# Binder substitutions against RGS13

The target was RGS13 from Acrasis kona, possibly a single domain of it.

Target sequence: MTTHRSRSNCIVGRTAIPPLEIMHIIEHPSLVHSLLKLSQQMHSEEYILLLIDIHDYHNSDAYQRLEKASFIYRTYIHPMSPMDVGVSQKTRRDIQRKIFEEEGILSRNVFSELECEVIRCTDDMLSKFKSHPVCVEITNQRMASIGNH

Starting binder: MIELVDYFLEDGILRLAFVFNFDKNGESDDYVFTFSRRFSESDSKKDFLKFIETAQKKAERRAKEILKEAKQ

Co-folded model of the target and the binder:
């Protein structure tokens, strides 16, 4: 069972800069705008748009859950979708079963496995984005807030 | 209680969504129960209404089970 997700930060004698993760970028309006432009240049914007829509679904009102889940499936996951992200067949079947089964519970986390799979597909994009001027500027500001003594 | 909040009919398949609002420790943890059934030209209005009524009862039973388990 035991999995440790986070660590206590000890500030005695040192300072840590948290790694920039793609979900942090998606939650930051100016960063996500720049990341989306980069993804368009790399012909992979569907991955970023999907992550944005999954984030929106996760935080949405339960009253909209079926509608938003159906939209995500038809837009990104269905093989004939306009923005098919090419996920594994196991992931497609699992999501299709959860969304369209005869009786079920539609969790806000129904796309968690898909999200993980897509995030791994963004590794190269994220590496390139970290050298982007907007990202460099924010990193420099974080380094400055840590302080030079 | 349990509310029918959404339905979609697509490709002959009717999908229903019922919301059960469940707060635990001040956090919203709502359940969305879903039910799907294929409908054809041979199905009547009574068949449709019975499907909704049956789904409503199943959702209410499921919500009571969840509440019982949460009481511990």
């Amino acid at each position: 069972m035991t999995t440790h997700r986070s660590r206590s930060n000890c500030i005695v004698g040192r300072t840590a800069i948290p790694p920039l993760e793609i979900m942090h970028i998606i939650e930051h309006p100016s960063l996500v705008h720049s990341l989306l432009k980069l993804s368009q240049q790399m012909h992979s914007e569907e991955y970023i748009l999907l992550l944005i829509d999954i984030h929106d679904y996760h935080n949405s009102d339960a009253y909209q859950r079926l509608e938003k889940a159906s939209f995500i499936y038809r837009t990104y996951i269905h093989p004939m979708s306009p923005m098919d992200v090419g996920v594994s067949q196991k992931t497609r079947r699992d999501i299709q079963r959860k969304i369209f089964e005869e009786e079920g519970i539609l969790s806000r986390n129904v796309f968690s496995e898909l999200e993980c799979e897509v995030i791994r597909c963004t590794d190269d994009m994220l590496s390139k984005f970290k050298s982007h001027p907007v990202c460099v500027e924010i990193t420099n500001q974080r380094m400055a807030s840590i302080g030079n003594h | 209680m349990i509310e029918l909040v959404d339905y979609f009919l697509e490709d002959g398949i009717l999908r229903l969504a019922f919301v059960f609002n469940f707060d635990k420790n001040g956090e919203s943890d709502d359940y969305v129960f879903t039910f799907s059934r294929r409908f054809s030209e041979s199905d009547s209005k009574k068949d449709f209404l019975k499907f909704i009524e049956t789904a409503q009862k199943k959702a209410e039973r499921r919500a009571k089970e969840i509440l019982k388990e949460a009481k511990q």

All structures and binding changes here were computed predictions, not measurements.

## Trial 1

V5->A + D6->S changed the binder's first strand, where V5 rested against target Y63 and D6 lay near target E67. Computed against the starting design, the pair was positive for binding and became the incumbent.

A5 still met Y63, while S6 only grazed Y63, L66 and E67. Relieving repulsion between the two acids probably helped, though the smaller A5 may also have contributed.

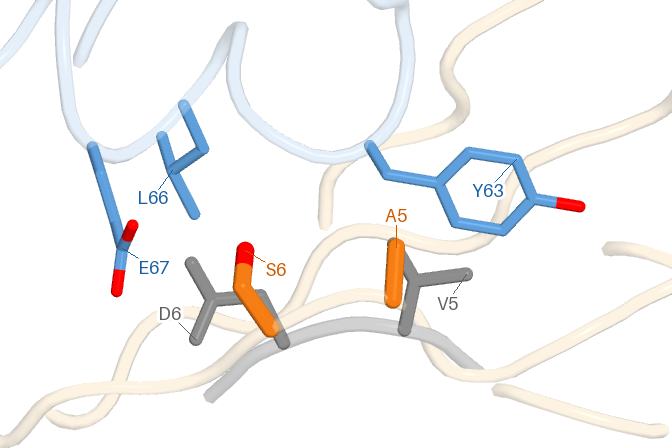
D6->S and V5->A by target Y63, L66 and E67, with old side chains gray, new ones orange and target residues blue. Only one of the repeated predictions is pictured each time, with dashes for its possible hydrogen bonds; the text follows the consensus of the predictions, so the two can differ.

## Trial 2

E3->I + A17->R + D30->T changed a residue on each strand. E3 had hydrogen-bonded to target Y63, A17 lay against L66, and D30 against A62. Predicted engagement faded sharply from the incumbent's.

No reliable pose emerged. Crowding a long, charged arginine against L66 was one plausible cause.

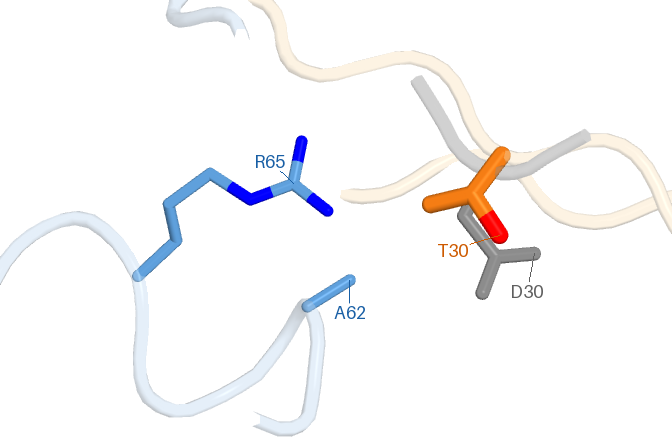
D30->T, overlaid on the earlier pose, near target A62 and R65.

## Trial 3

I13->T + R15->V + S36->P altered the second and third strands. I13 had no stable target contact, R15 touched target L66 and F100, and S36 hydrogen-bonded to the E101 and E102 backbone. The variant was predicted to rank below the incumbent.

T13 and binder F8 reached F100, V15 retained L66 and F100, and P36 lay along F100 to E103. However, binder K58 lost its packing on E103. Proline lacks an amide hydrogen and a hydroxyl, so forfeiting S36's bonds may have mattered in this background.

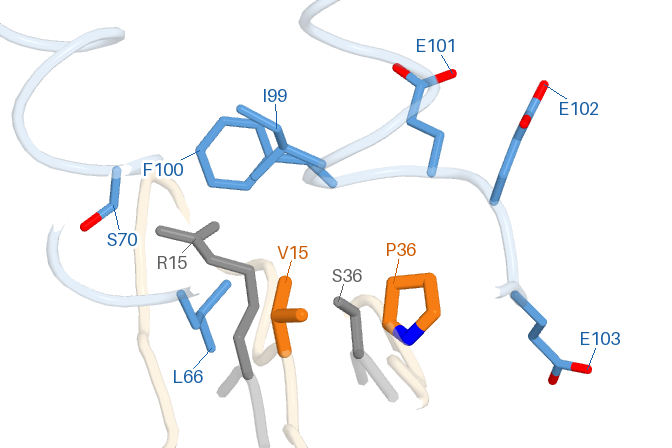
S36->P and R15->V near target L66 and F100 to E103.

## Trial 4

E3->D + A17->V + S36->Y replaced the residues meeting target Y63, L66 and the E101–E102 backbone, respectively. Set against the incumbent, modelled binding was far inferior.

The pose was uncertain. As in trial 2, E3 changed while A17 grew, suggesting limited room beside L66 without establishing it.

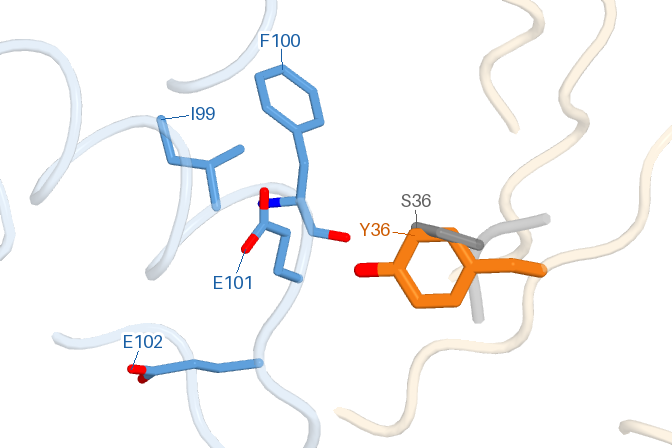
S36->Y near target I99 to E102.

## Trial 5

E10->H + I13->T replaced a first-strand salt bridge partner of target R74 and a noncontacting second-strand residue. In a word, the prediction was neutral.

Neither new residue held a target contact, so the R74 bridge appeared dispensable.

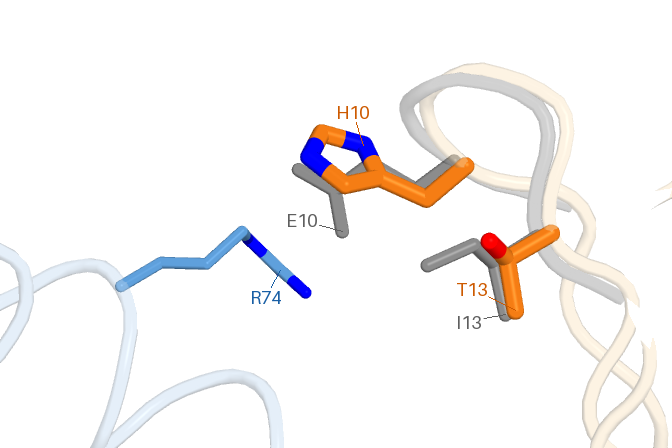
E10->H and I13->T, with target R74.

## Trial 6

D29->K + T34->V + R62->M changed the third strand and helix. D29 had no lasting contact, T34 hydrogen-bonded to target G104 and touched L106, and R62 brushed I105. The prediction was a probable improvement, and this variant became the incumbent.

V34 gave up the hydroxyl's bond but kept the backbone pairing with G104 and the contact with L106. M62 settled against G104, and K29 stayed clear. Elsewhere, binder F8 reached F100, R15 gained E101 packing and a bond to the K98 backbone, and S36 lost its backbone pairing with E102. Nonpolar side chains plausibly suited the G104–L106 stretch, but no substitution could be credited alone.

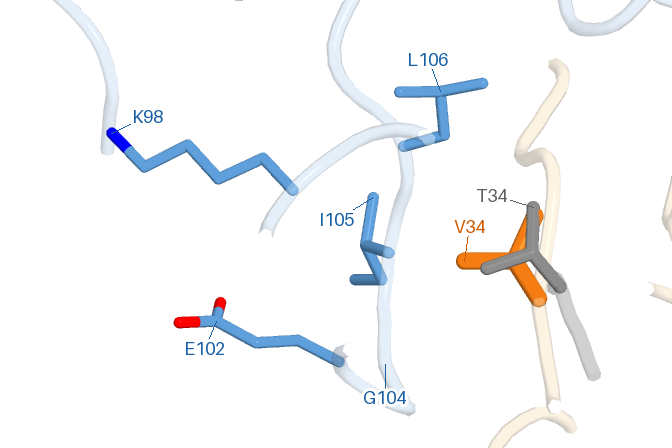
T34->V beside target G104, I105 and L106.

## Trial 7

K46->E + Q56->R changed two helix residues that made no steady target contact. Computed against the incumbent, the pair was flat for binding.

Both replacements stayed off the interface, which probably explained the tolerance for altered charge.

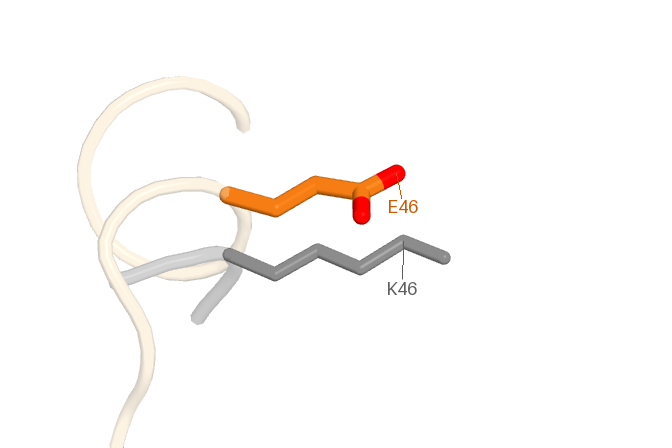
K46->E, with no target residue near enough to draw.

## Trial 8

F33->Y + V34->L + M62->L changed the residues resting on target I105, L106 and G104, respectively. Predicted engagement faded relative to the incumbent.

Y33 kept I105. L34 retained its contacts and reached L66, while binder R15 lost L66 and L62 left the target. The larger leucine at 34 may have displaced R15, and losing methionine's reach may have added to the cost.

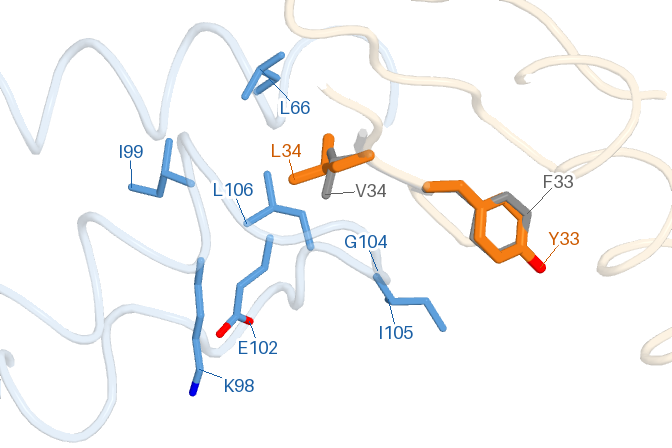
V34->L and F33->Y near target L66, G104, I105 and L106.

## Trial 9

S28->T + L67->V changed third-strand and helix residues lying off the interface. The variant was predicted to rank alongside the incumbent.

Neither gained a contact. Binder Y31 slipped off target I105 without evident cost.

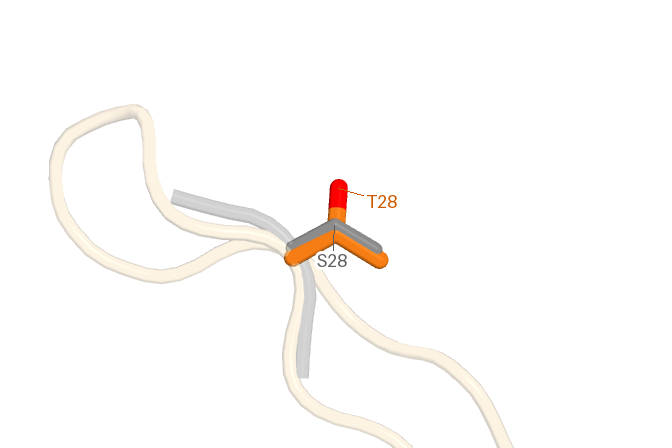
S28->T, with no target residue within drawing range.

## Trial 10

D11->E + S36->P changed a noncontacting loop residue and the serine that now bonded to target F100's backbone and touched E101. Modelled binding was indistinguishable from the incumbent's.

E11 hydrogen-bonded to H78, and P36 lay along F100 to E103. Binder R15 traded its K98 and I99 backbone bonds for an S70 bond and I99 packing, while F8 left F100. Gains may have offset losses.

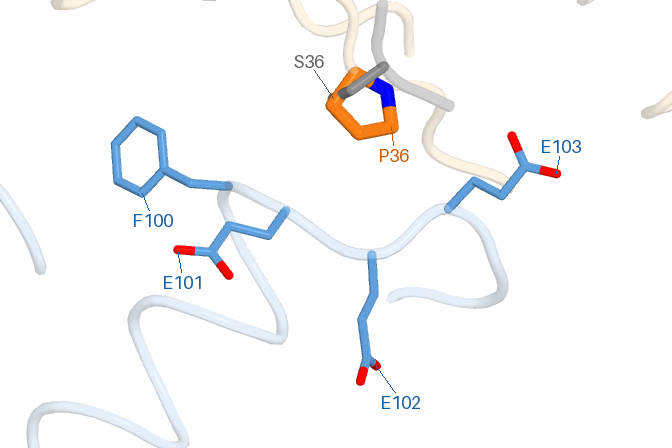
S36->P beside target F100 to E103.

## Trial 11

L9->M + R15->V + S36->P changed a noncontacting first-strand residue and two interface positions. R15 had touched target L66, F100 and E101 and bonded to the backbone of K98, I99, E101 and E102; S36 met F100 and E101. The predicted effect, in a word, was neutral.

M9 stayed clear, V15 kept only L66 and F100, and P36 again spanned F100 to E103. Binder F8 gained S70 and R74, and D11 bonded to H78, perhaps compensating. Given trial 3, the cost of the valine and proline seemed to depend on their surroundings.

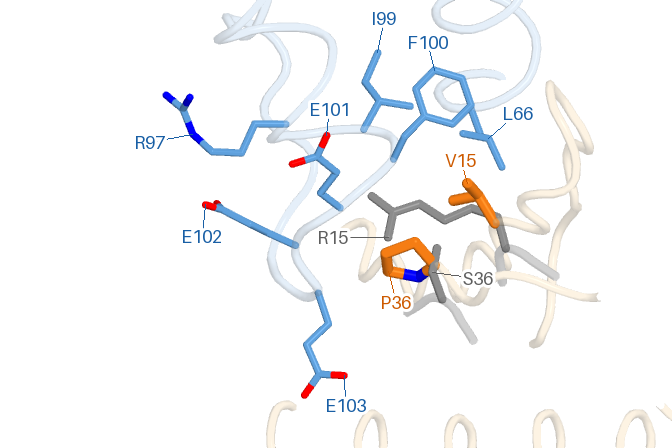
R15->V and S36->P near target L66 and I99 to E103.

## Trial 12

E10->H + N21->F replaced a residue now only skimming target R74 and a second-strand hydrogen bond partner of Y63. The prediction was a probable wash.

H10 made no steady contact, while F21 lay against A62 and Y63. Aromatic packing apparently could stand in for the hydrogen bond.

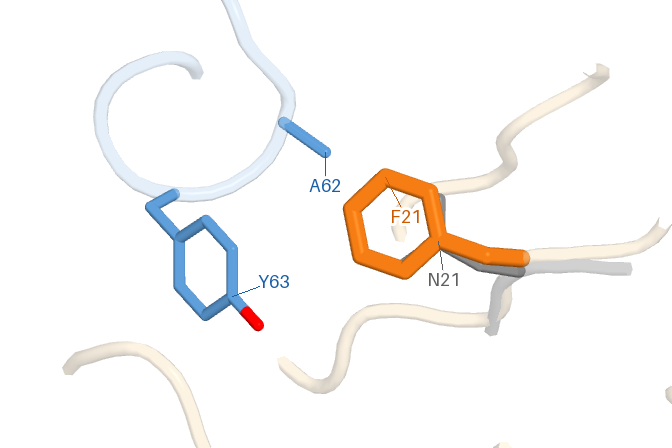
N21->F beside target A62 and Y63.

## Trial 13

A5->V + R15->P + V34->I changed the contact with target Y63, the arginine bonded along the K98–E102 backbone, and the valine against L106. Computed against the incumbent, the set was negative for binding.

V5 kept Y63, P15 kept only L66 and F100, and I34 added I99. Binder F8 and E10 also gained contacts. Proline may have distorted the middle strand, outweighing the added packing.

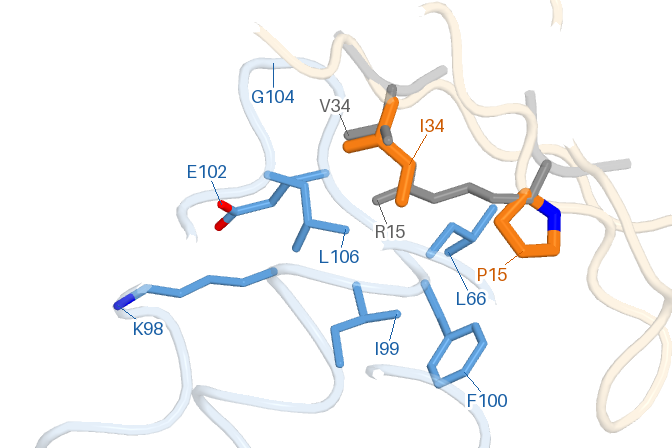
R15->P and V34->I near target L66, I99, F100 and L106.

## Trial 14

L16->W + D30->Y + M62->S spanned two strands and the helix. L16 had grazed target L66, D30 touched A62 and now formed salt bridges with R65 and R108, and M62 covered G104. Predicted engagement fell steeply.

No dependable pose was found. Removing the acid between two target arginines was a likely contributor, although the bulky tryptophan or shortened residue 62 could also have hurt.

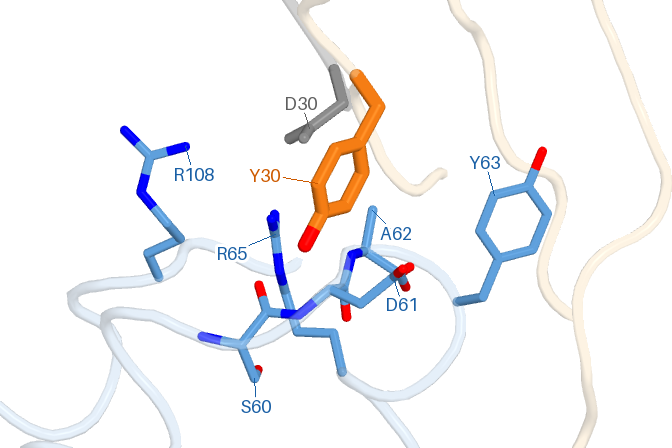
D30->Y, overlaid on the earlier pose, near target A62, R65 and R108.

## Trial 15

A5->I + R15->G + K58->Y changed the contact with target Y63, the arginine along K98–E102, and the helix lysine paired with E103. The variant was predicted to rank far below the incumbent.

Its placement was unresolved. Glycine could not supply the L66 and F100 packing that valine and proline had preserved, and tyrosine could not form K58's salt bridge; either might have mattered.

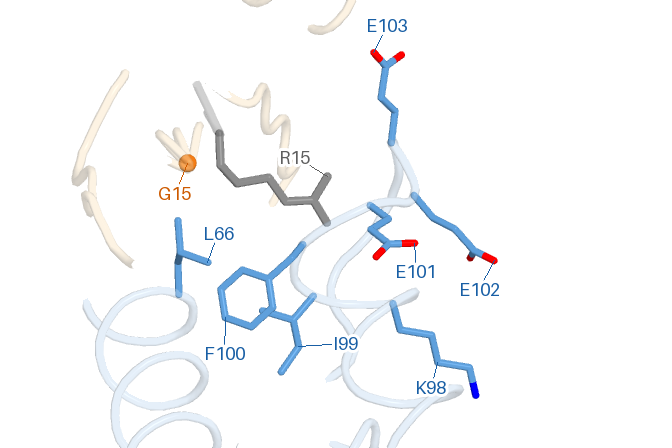
R15->G near target L66 and K98 to E103.

## Trial 16

A5->M + F8->Y + R15->E changed the residue against target Y63 and two that shared L66 and F100. Modelled binding was much inferior to the incumbent's.

No trustworthy pose resulted. Glutamate probably suited the nearby backbone carbonyls and acidic E101–E103 poorly, though the added bulk at 5 and hydroxyl at 8 remained suspects.

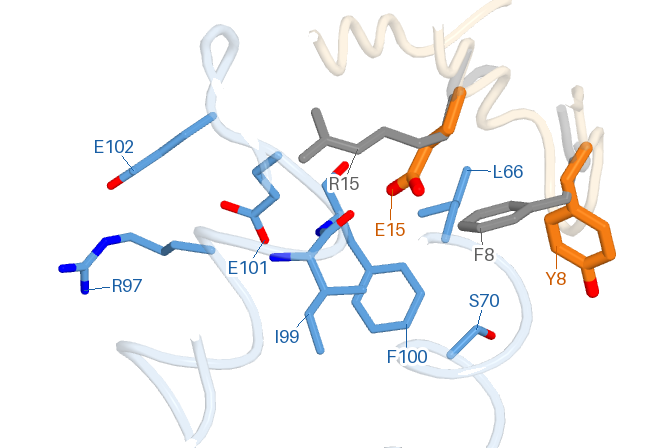
R15->E and F8->Y, overlaid on the earlier pose, near target L66, F100, E101 and E102.

## Trial 17

R15->T + K58->S + M62->F replaced the residues meeting target K98–E102, E103 and G104, respectively. In a word, the prediction was worse.

T15 kept only L66 and F100, S58 lost contact, and F62 lay against E103. Extra contacts from binder F8 and E10 did not rescue the variant. Removing two positive charges beside an acidic stretch was a plausible cause.

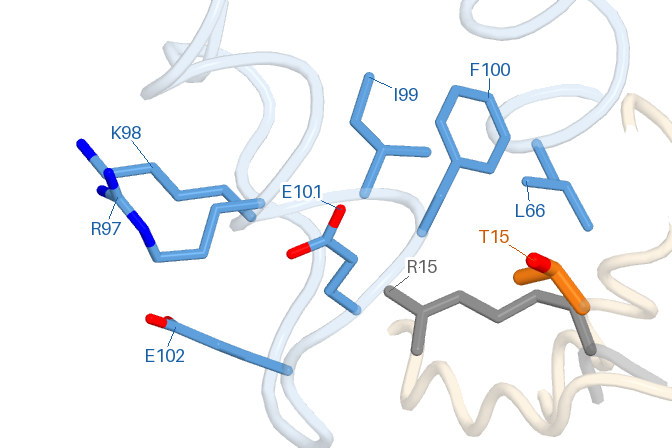
R15->T near target L66 and K98 to E102.

## Trial 18

D30->Y + Y31->V changed adjacent third-strand residues: D30 touched target A62 and paired with R65 and R108, while Y31 met I105. The prediction was a probable impairment, and a large one.

Y30 kept A62 and V31 kept I105, but the salt bridges vanished and binder V32 lost its packing on L106. Together with trials 2 and 14, this pointed to D30, although it was never changed alone.

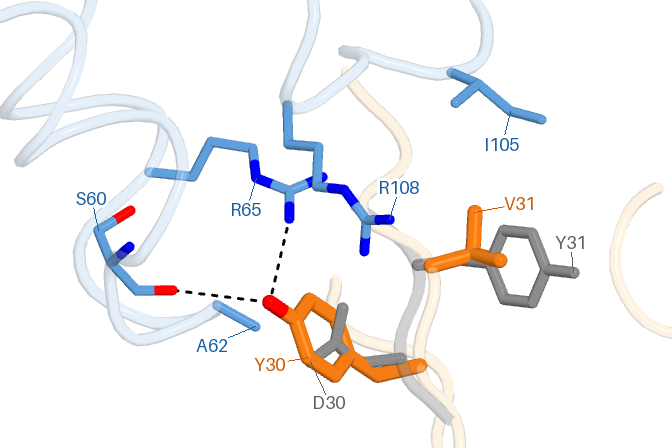
D30->Y and Y31->V near target A62, R65, I105 and R108.

## Trial 19

E3->H + E10->D changed first-strand residues that bonded to target Y63 and skimmed R74, respectively. Computed against the incumbent, the pair was flat for binding.

H3 only brushed Y63, and D10 held no contact. E3's bond thus seemed expendable, shifting suspicion in trials 2 and 4 toward the other substitutions.

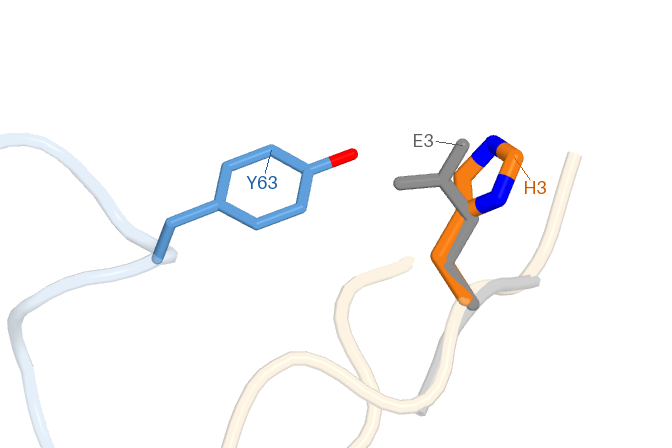
E3->H beside target Y63.

## The final design and what the target favored

The best design came from trial 6 and carried V5->A + D6->S + D29->K + T34->V + R62->M. It was predicted to bind far better than the start, with a confidently modelled interface.

Final binder: MIELASYFLEDGILRLAFVFNFDKNGESKDYVFVFSRRFSESDSKKDFLKFIETAQKKAERMAKEILKEAKQ

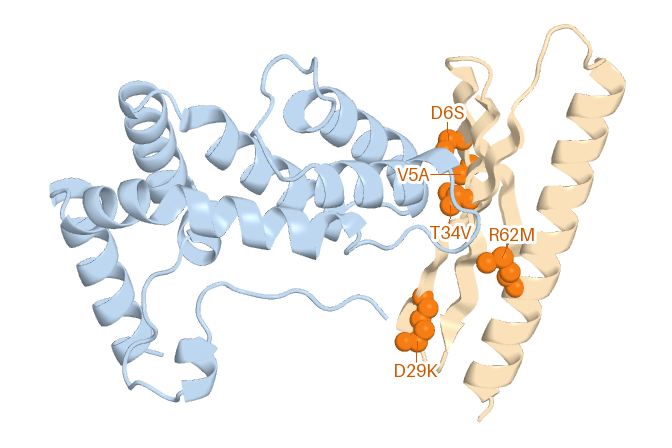
The final complex, with the target pale blue, the binder pale orange and side chains differing from the start as orange spheres.

The predictions favored a sheet that covered target A62, Y63 and L66 with compact nonpolar residues (binder A5, A17 and V19), with F8 meeting L66 and F100. Its third strand paired with the target's G104–L106 backbone through V32 and V34, while Y31 and F33 met I105 and the helix's flexible M62 covered G104.

They also favored complementary charge: an acid at binder 30 facing target R65 and R108, lysine at 58 facing E103, and no acid at 6 beside E67. Position 15 appeared to need packing against L66 and F100; arginine added backbone bonds, though valine was tolerated in one combination. Positions 3, 10 and 21 were more permissive.

The changes to avoid were enlarging 5, 17 or 34, removing the charge at 30 or 58, and placing glycine, proline or glutamate at 15. Each accompanied weaker predicted binding, but always alongside other substitutions, so their individual costs remained inferences.